Biochemist: The target is an allophanate hydrolase C-terminal domain-containing protein: MTRIFFNGQAMVGGPFHASVADALIGPVTTAPGYRFFSIRDVCPGLLPDPSVSTAIEGELYDITLDHLRDVILPGEPAELELGVIKLADGTACLSMLLARGELDRGVHQEITTYGGWRPYLATLGRTA

The starting nanobody, numbered sequentially along its chain, is: EVQLVESGGGLVQAGGSLRLSCVASGIPSLSPRMAWYRQPPGNERDWVATIIRKHPYYADSVKGRFTVSRDNAKNTLYLQMNSLEPEDTATYYCWDNKRFIWGQGTLVTVSS

Predicted complex (target, then binder):
């Protein structure tokens, strides 16, 4: 088993949640030092940045590496890559991150100030 | 140009069945993660089912009644809908999650 942080489509109420629902531990927040981006308003991208003090809301899950390989990673967009983050309690876990070079493309809207995907979607009149 | 085209919608009596198809063109294969959504009249688009490779997942409201499947040789995603209820009335859309594209939709109407 390994821990993974989800902050978008896989969260409770989201279109991918059913694939991980049995693995849910609960709501969590990243440590300070993370920025948050919208990728075509379909999914978010999390970016570590030690120069900021912002933290991003999400959910913690306990999954197998087989499930990660066979269910989570297939079909992830090229804009995201698997990495490691720190949670507010100081522990480390897996997370999908905004891929290297994506920030430099300048095409993703920064949504850090909303603090999470659900607050951002509410501004679009959406629930998921 | 990549396109998703849904078909198989129509009018059906409550308790009946329909099979929807979504044919992808302009790509060599369906994405590993494909989904069905539906939009009831006057409402938001709701998630129905997702298939990741061969692993299907369903919304609670359709679990046990609907079956999502795929035929990669035909670039086609299917939704078998059984035991239809009037609440299943909606326009049904195919979604390619990796490419971020929607189909044009097919209308399903379930009468009492």
């Amino acid at each position: 088993m390994t821990r993974i942080f989800f902050n978008g489509q896989a969260m409770v109420g989201g279109p991918f949640h059913a694939s991980v629902a049995d693995a849910l531990i609960g709501p969590v927040t990243t440590a300070p030092g993370y920025r948050f981006f919208s990728i075509r308003d379909v999914c978010p991208g999390l970016l570590p940045d030690p120069s900021v003090s912002t933290a991003i809301e999400g959910e913690l899950y306990d999954i197998t590496l087989d499930h990660l390989r066979d269910v989570i990673l297939p079909g992830e967009p090229a804009e995201l890559e698997l990495g490691v983050i720190k949670l507010a309690d100081g522990t480390a876990c897996l997370s999908m991150l905004l891929a290297r070079g994506e920030l430099d493309r300048g095409v993703h809207q920064e949504i850090t100030t909303y603090g999470g995907w659900r607050p951002y979607l509410a501004t679009l009149g959406r629930t998921a | 140009e990549v396109q998703l085209v849904e078909s198989g919608g129509g009018l059906v009596q409550a308790g009946g069945s329909l099979r929807l198809s979504c044919v992808a063109s302009g790509i060599p294969s369906l994405s590993p993660r494909m989904a069905w959504y539906r939009q009831p009249p006057g409402n938001e688009r709701d998630w129905v089912a997702t298939i990741i490779r061969k692993h299907p997942y369903y919304a609670d409201s359709v679990k046990g009644r609907f079956t999502v499947s795929r035929d990669n040789a035909k670039n086609t995603l299917y939704l078998q809908m059984n035991s239809l209820e009037p609440e299943d009335t909606a326009t049904y859309y195919c979604w390619d999650n990796k490419r971020f594209i929607w189909g044009q939709g097919t209308l399903v109407t379930v009468s009492s």

All structures here are predictions, and every binding outcome is inferred from them, not measured.

What happens with P32Y and R33P together in the binder's CDR1?

Structural biologist: Predicted affinity falls sharply. Originally, binder Pro32 rests on target Pro74 and Gly75, while binder Arg33 touches target Phe16, hydrogen-bonds to the Ile72 backbone and forms a salt bridge with Glu76. The mutant has no reliable placement, and neither replacement can be blamed alone. The starting sequence remains the working design.

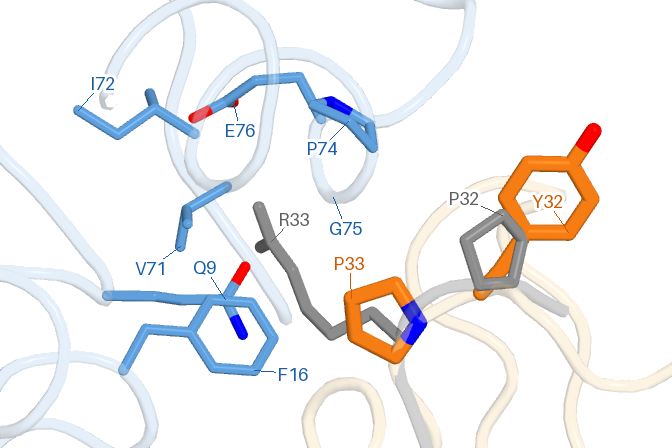
P32Y and R33P, with old side chains gray, new ones orange and target residues, including Phe16, Pro74 and Glu76, blue. Only one of the repeated predictions is pictured each time, with dashes for its possible hydrogen bonds; the discussion ignores those that don't recur across predictions.

Biochemist: What about I52L in CDR2?

Structural biologist: It is predicted to bind far worse. Binder Ile52 sits against target Phe16 and Val71, and with leucine no convincing complex emerges. Both side chains are hydrophobic and equal in size, so shape probably matters here.

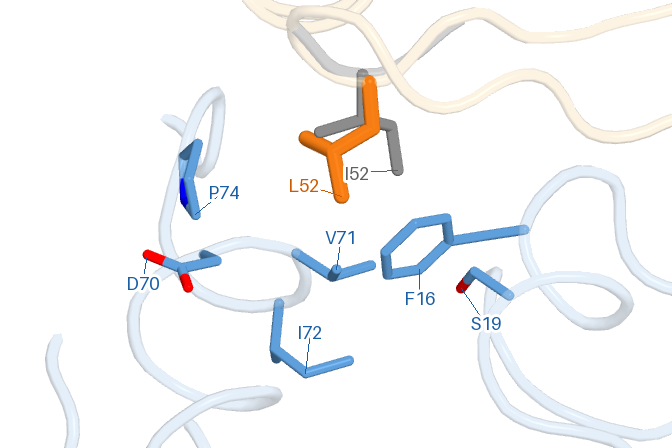
I52L laid onto the earlier design's pose, near target Phe16 and Val71.

Biochemist: And N97S in CDR3?

Structural biologist: Predicted affinity falls steeply. Binder Asn97 hydrogen-bonds to target Gln9, whereas the serine mutant cannot be placed with confidence. Serine is also polar, but may be too short to reach that partner.

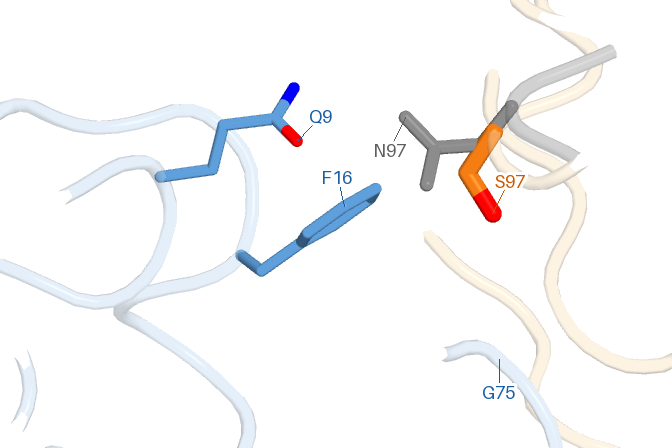
N97S with target Gln9, Phe16 and Gly75.

Biochemist: How does R53Y in CDR2 fare with F100W in CDR3?

Structural biologist: The pair is predicted to bind much worse. Binder Arg53 forms a salt bridge with target Asp70 and touches Pro74, while binder Phe100 nestles among target Ile39, Arg40, Val42 and Pro77. The mutant's position is uncertain. Lost charge, a bulkier ring or both could be responsible.

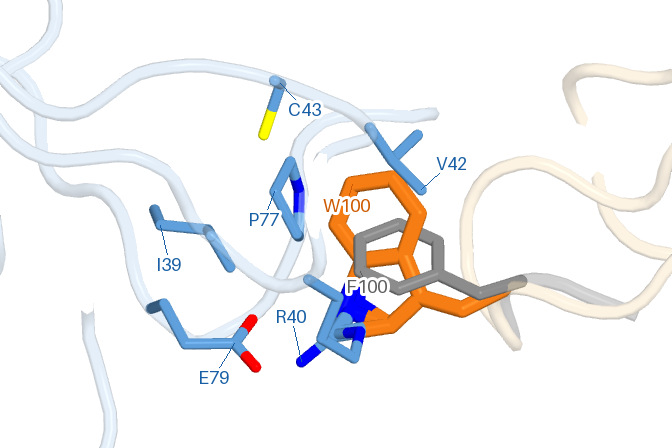
F100W among target Ile39, Arg40, Val42 and Pro77.

Biochemist: What does R33Y do?

Structural biologist: Predicted affinity falls a long way. Tyrosine could in principle lie against target Phe16, but it cannot reproduce arginine's salt bridge to Glu76. That may contribute, though there is no trustworthy arrangement to inspect.

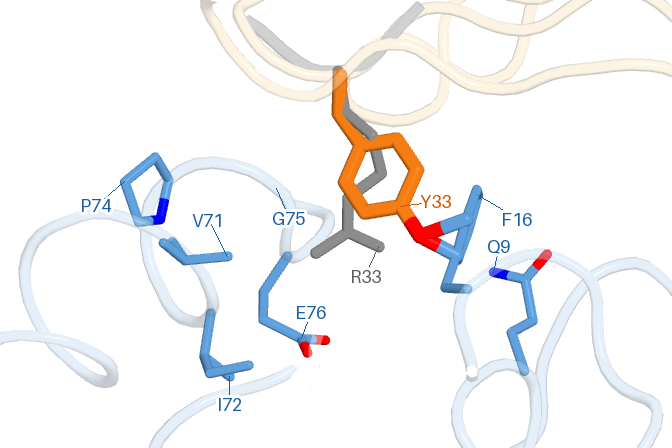
R33Y near target Phe16, Ile72 and Glu76.

Biochemist: Suppose I52N is combined with F100H.

Structural biologist: That mutant is predicted to bind far worse, and its docking is unresolved. Both replacements put more polar groups where hydrophobic ones meet the target, around Phe16 and Val42 respectively. Poorer nonpolar packing is plausible, but their effects cannot be separated.

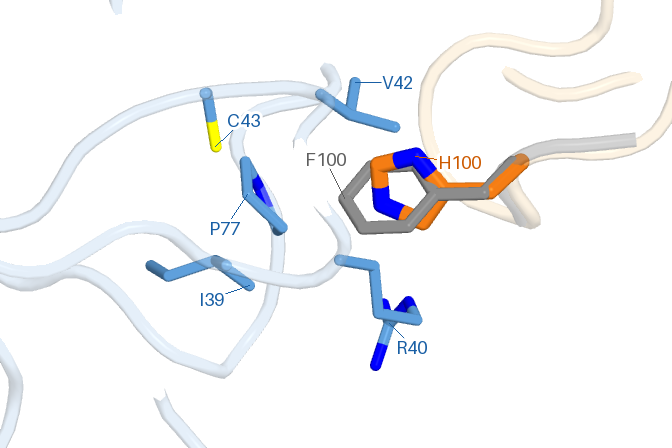
F100H laid onto the earlier design's pose, beside target Ile39, Val42 and Pro77.

Biochemist: And N97K with F100V?

Structural biologist: Again predicted affinity falls heavily, with no dependable complex. Lysine replaces the amide that bonds to target Gln9, and valine offers less surface than phenylalanine to the patch around target Val42. Either could account for the loss.

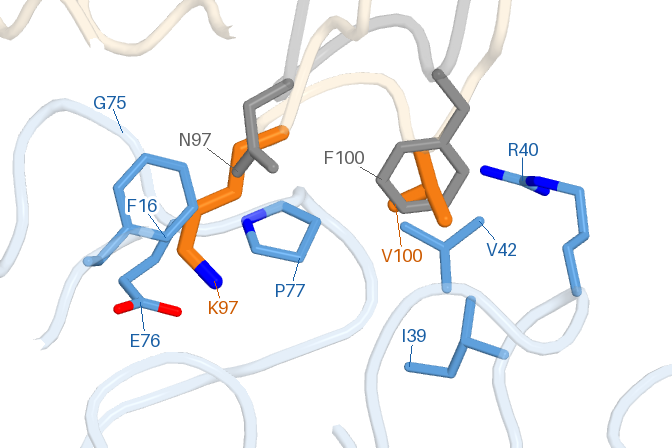
N97K and F100V with target Phe16, Val42 and Pro77.

Biochemist: What about reversing a charge with R33E?

Structural biologist: It is predicted to bind much worse. A carboxylate replaces the arginine paired with target Glu76, so repulsion is a reasonable inference, although the new contacts cannot be established.

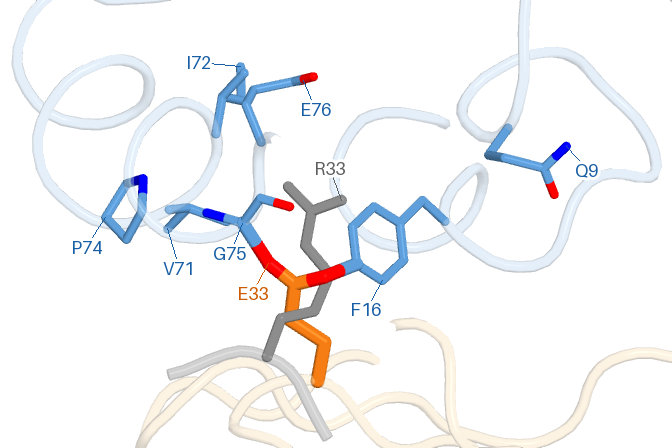
R33E near target Phe16 and Glu76.

Biochemist: How does I52E compare with the working design?

Structural biologist: Predicted affinity falls sharply, and no clear binding mode remains. Burying a charge where isoleucine meets target Phe16 and Val71 would probably be costly. The working design is still the starting nanobody.

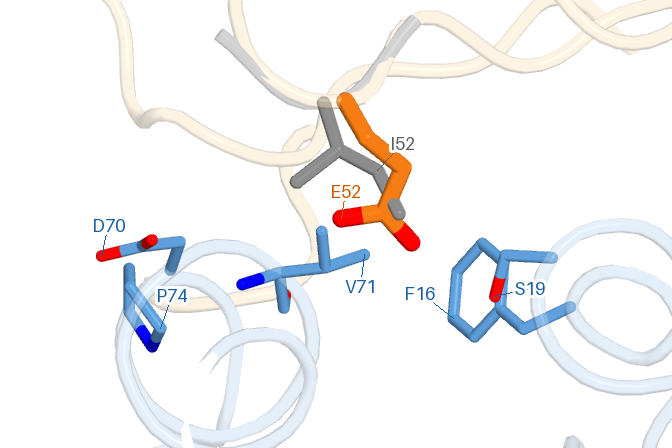
I52E with target Phe16, Asp70 and Val71.

Biochemist: What happens with I52V plus the framework replacement W95L?

Structural biologist: Predicted affinity rises, and both enter the working design. Binder Val52 keeps isoleucine's contacts with target Phe16 and Val71. Binder Trp95 touches target Val42, but Leu95 finds no consistent partner. Elsewhere, binder Arg33 trades its hydrogen bond to the target's Ile72 backbone for one to Gln9, and binder Pro32 leaves target Gly75. Valine shares isoleucine's branching near the backbone, which may explain why it is accommodated where leucine is not, but neither replacement earns the credit alone.

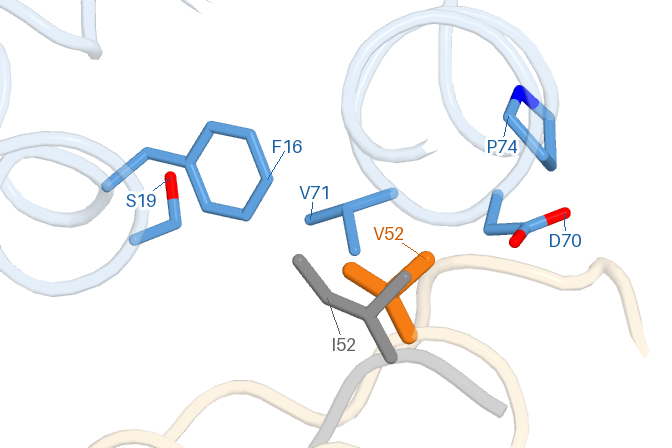
I52V beside target Phe16 and Val71.

Biochemist: On that background, what does R33I do?

Structural biologist: The mutant is predicted to bind far worse and has no credible placement. Binder Arg33 now touches target Phe16 and Gly75 and makes polar links to Gln9 and Glu76. Isoleucine cannot supply those links and apparently offers nothing to compensate.

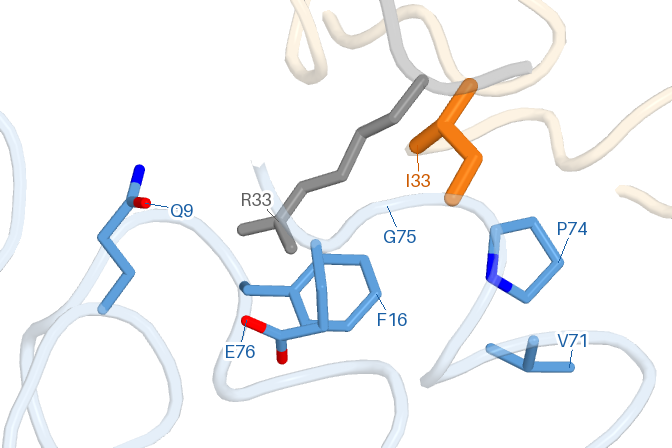
R33I with target Gln9, Phe16, Gly75 and Glu76.

Biochemist: And H55Y in CDR2?

Structural biologist: It is predicted to bind better and joins the working design. Binder His55 touches only target Val71, while Tyr55 also lies against Asp70. The larger ring probably covers this helix more fully, even though binder Phe100 loses contact with target Ile39.

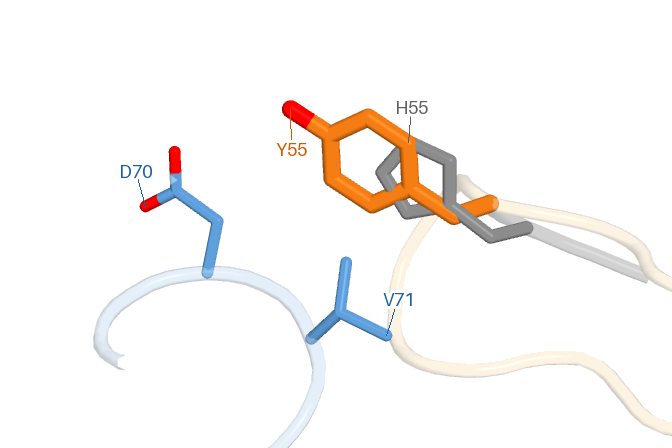
H55Y beside target Asp70 and Val71.

Biochemist: What about F100R?

Structural biologist: Predicted affinity falls steeply. Binder Phe100 currently leans on target Arg40 and Val42, and with arginine the complex becomes uncertain. Exchanging an aromatic ring for a positive charge beside target Arg40 could both spoil packing and add repulsion.

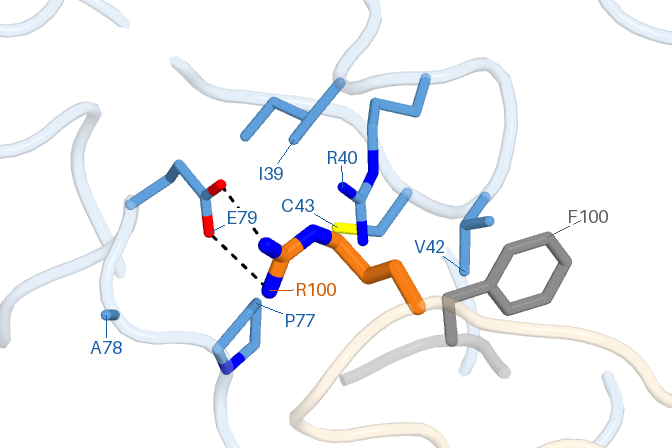
F100R near target Arg40, Val42 and Glu79.

Biochemist: How does Y55K fare?

Structural biologist: It is predicted to bind worse, so tyrosine stays. Binder Lys55 makes no lasting contact, giving up target Asp70 and Val71 despite a charge that could pair with the aspartate. Binder Phe100 gains target Ile39 and Glu79, while binder Trp47 loses target Ala18. Ring packing seems more useful here than positive charge.

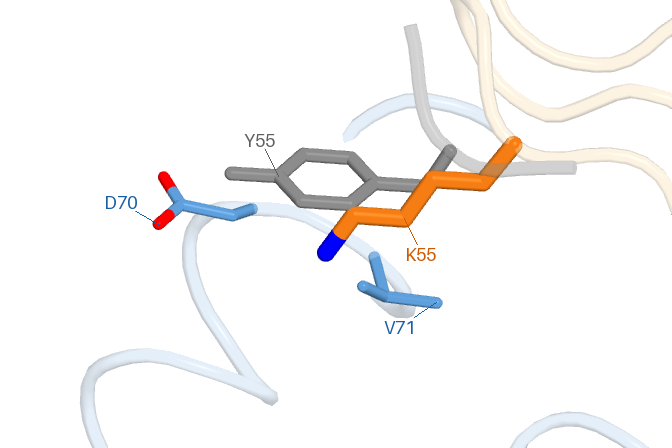
Y55K with target Asp70 and Val71.

Biochemist: What follows from R53G?

Structural biologist: A large fall in predicted affinity. In this working design, binder Arg53 rests on target Pro74, whereas Gly53 has no persistent contact. Binder Trp47 also loses target Ala18, while binder Phe100 regains target Ile39. These modest changes hardly explain so large a drop, though glycine might loosen the loop.

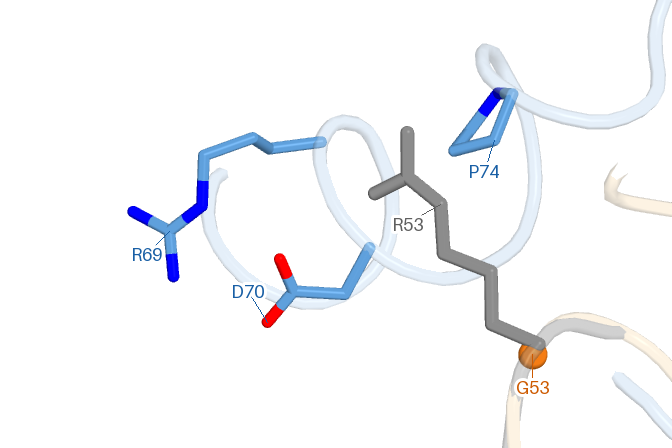
R53G near target Arg69, Asp70 and Pro74.

Biochemist: And Y57N, also in CDR2?

Structural biologist: Predicted affinity rises, making this the working design. Binder Tyr57 lies across target Ala18, Ser19 and Val71. Asn57 keeps Ala18 and hydrogen-bonds to the backbone of target Gly14 and Pro15, so a small amide appears to suit that loop.

The binder also shifts. Its Pro32 regains target Gly75, and its Arg33 presses against target Glu76 and bonds to the Ile72 backbone instead of Gln9. Its Trp47 loses target Ala18 and the hydrogen bond to the Pro15 backbone.

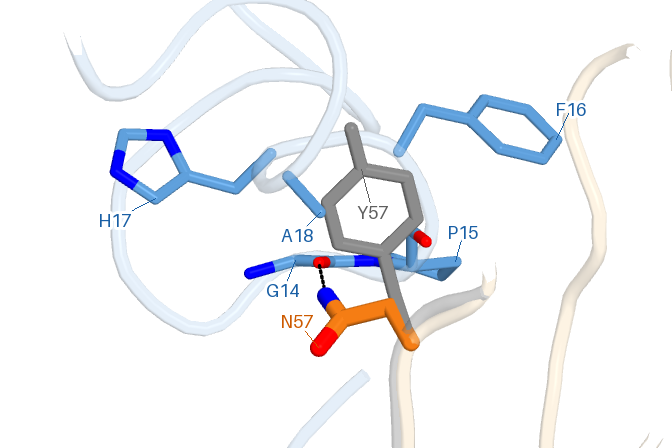
Y57N with the old binder laid onto the new pose, near target Gly14, Pro15 and Ala18.

Biochemist: What does K98Y do in CDR3?

Structural biologist: That mutant is predicted to bind much worse. Binder Lys98 hydrogen-bonds to the backbone of target Pro74 and runs along Gly75 and Glu76. With tyrosine there is no reliable fit, perhaps because a rigid ring cannot follow the path of a flexible, positively charged chain.

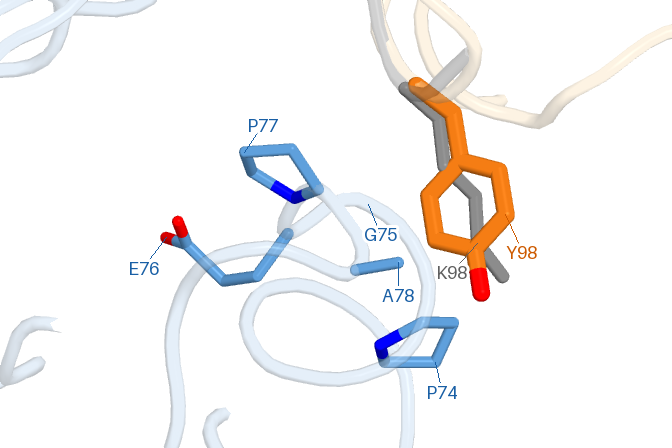
K98Y beside target Pro74, Gly75 and Glu76.

Biochemist: How about N57F?

Structural biologist: Predicted affinity falls sharply, so asparagine stays. Binder Phe57 touches target Ala18, Ser19 and Val71, as tyrosine does, but lacks the backbone bonds to Gly14 and Pro15. The binder shifts, undoing the recent contact changes at its Pro32 and Arg33. Its Trp47 again bonds to target Pro15, and its Val52 gains target Val71. With both aromatics trailing asparagine, backbone hydrogen bonding and the accompanying orientation seem preferable to ring packing.

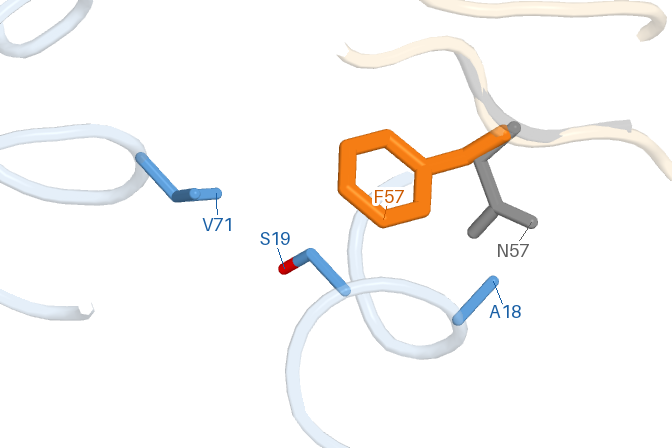
N57F with the old binder laid onto the new pose, near target Ala18, Ser19 and Val71.

Biochemist: And R33P by itself?

Structural biologist: It is predicted to bind better and is kept. Binder Pro33 retains target Phe16 and Gly75 while giving up arginine's interactions with Ile72 and Glu76. Binder Tyr55 gains target Ala18, binder Pro32 leaves target Pro74 and Gly75, and binder Asn57 loses its bond to target Pro15.

The salt bridge is therefore dispensable in this setting, and the contacts do not readily explain the gain. Proline may hold CDR1 in a useful shape that tyrosine, glutamate and isoleucine cannot. The earlier mutant containing R33P also carries P32Y and has a different background, and either could explain the contrast.

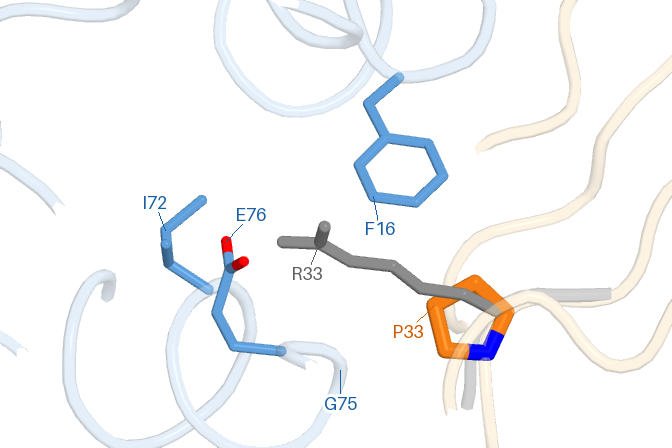
R33P with target Phe16, Ile72, Gly75 and Glu76.

Biochemist: Which design comes out best overall?

Structural biologist: The one carrying R33P, I52V, H55Y, Y57N and W95L. It is predicted to bind far better than the start, with a confidently modelled interface: EVQLVESGGGLVQAGGSLRLSCVASGIPSLSPPMAWYRQPPGNERDWVATIVRKYPNYADSVKGRFTVSRDNAKNTLYLQMNSLEPEDTATYYCLDNKRFIWGQGTLVTVSS

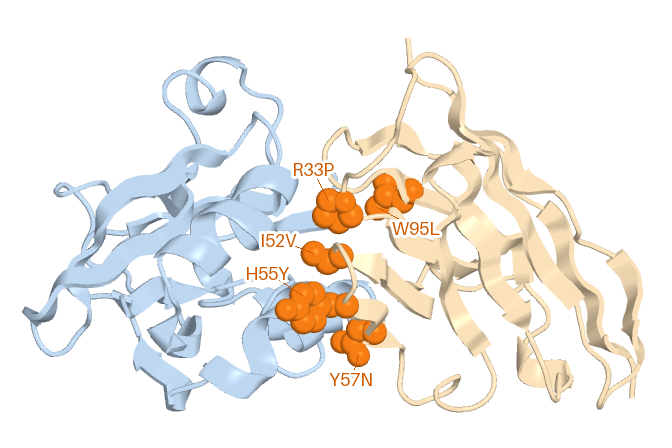
The whole final complex, with the target pale blue, the binder pale orange and side chains that differ from the start as orange spheres.

Biochemist: So what does this target want from a binder?

Structural biologist: The predictions favor compact nonpolar side chains against target Phe16, supplied by binder Pro33 and Val52, with Thr50 alongside. They favor tyrosine at binder position 55, finally lying against target Ala18, Ser19, His67 and Val71, and phenylalanine at binder position 100, covering the target patch around Ile39, Val42 and Pro77. In the final model, binder Leu95 also reaches target Val42, and framework Asp46 and Trp47 meet the target's C-terminal tail.

The favored polar contacts mostly address the target's backbone: binder Asn57 bonds to target Gly14, binder Arg53 to target Asp70 and binder Lys98 to target Pro74. Binder Asn97 adds a hydrogen bond to target Gln9.

On the binder, the predictions argue against tyrosine, glutamate or isoleucine at 33, leucine or glutamate at 52, glycine at 53, lysine at 55, aromatics at 57, serine at 97, tyrosine at 98 and arginine at 100. They support proline at 33 only alongside the other retained replacements.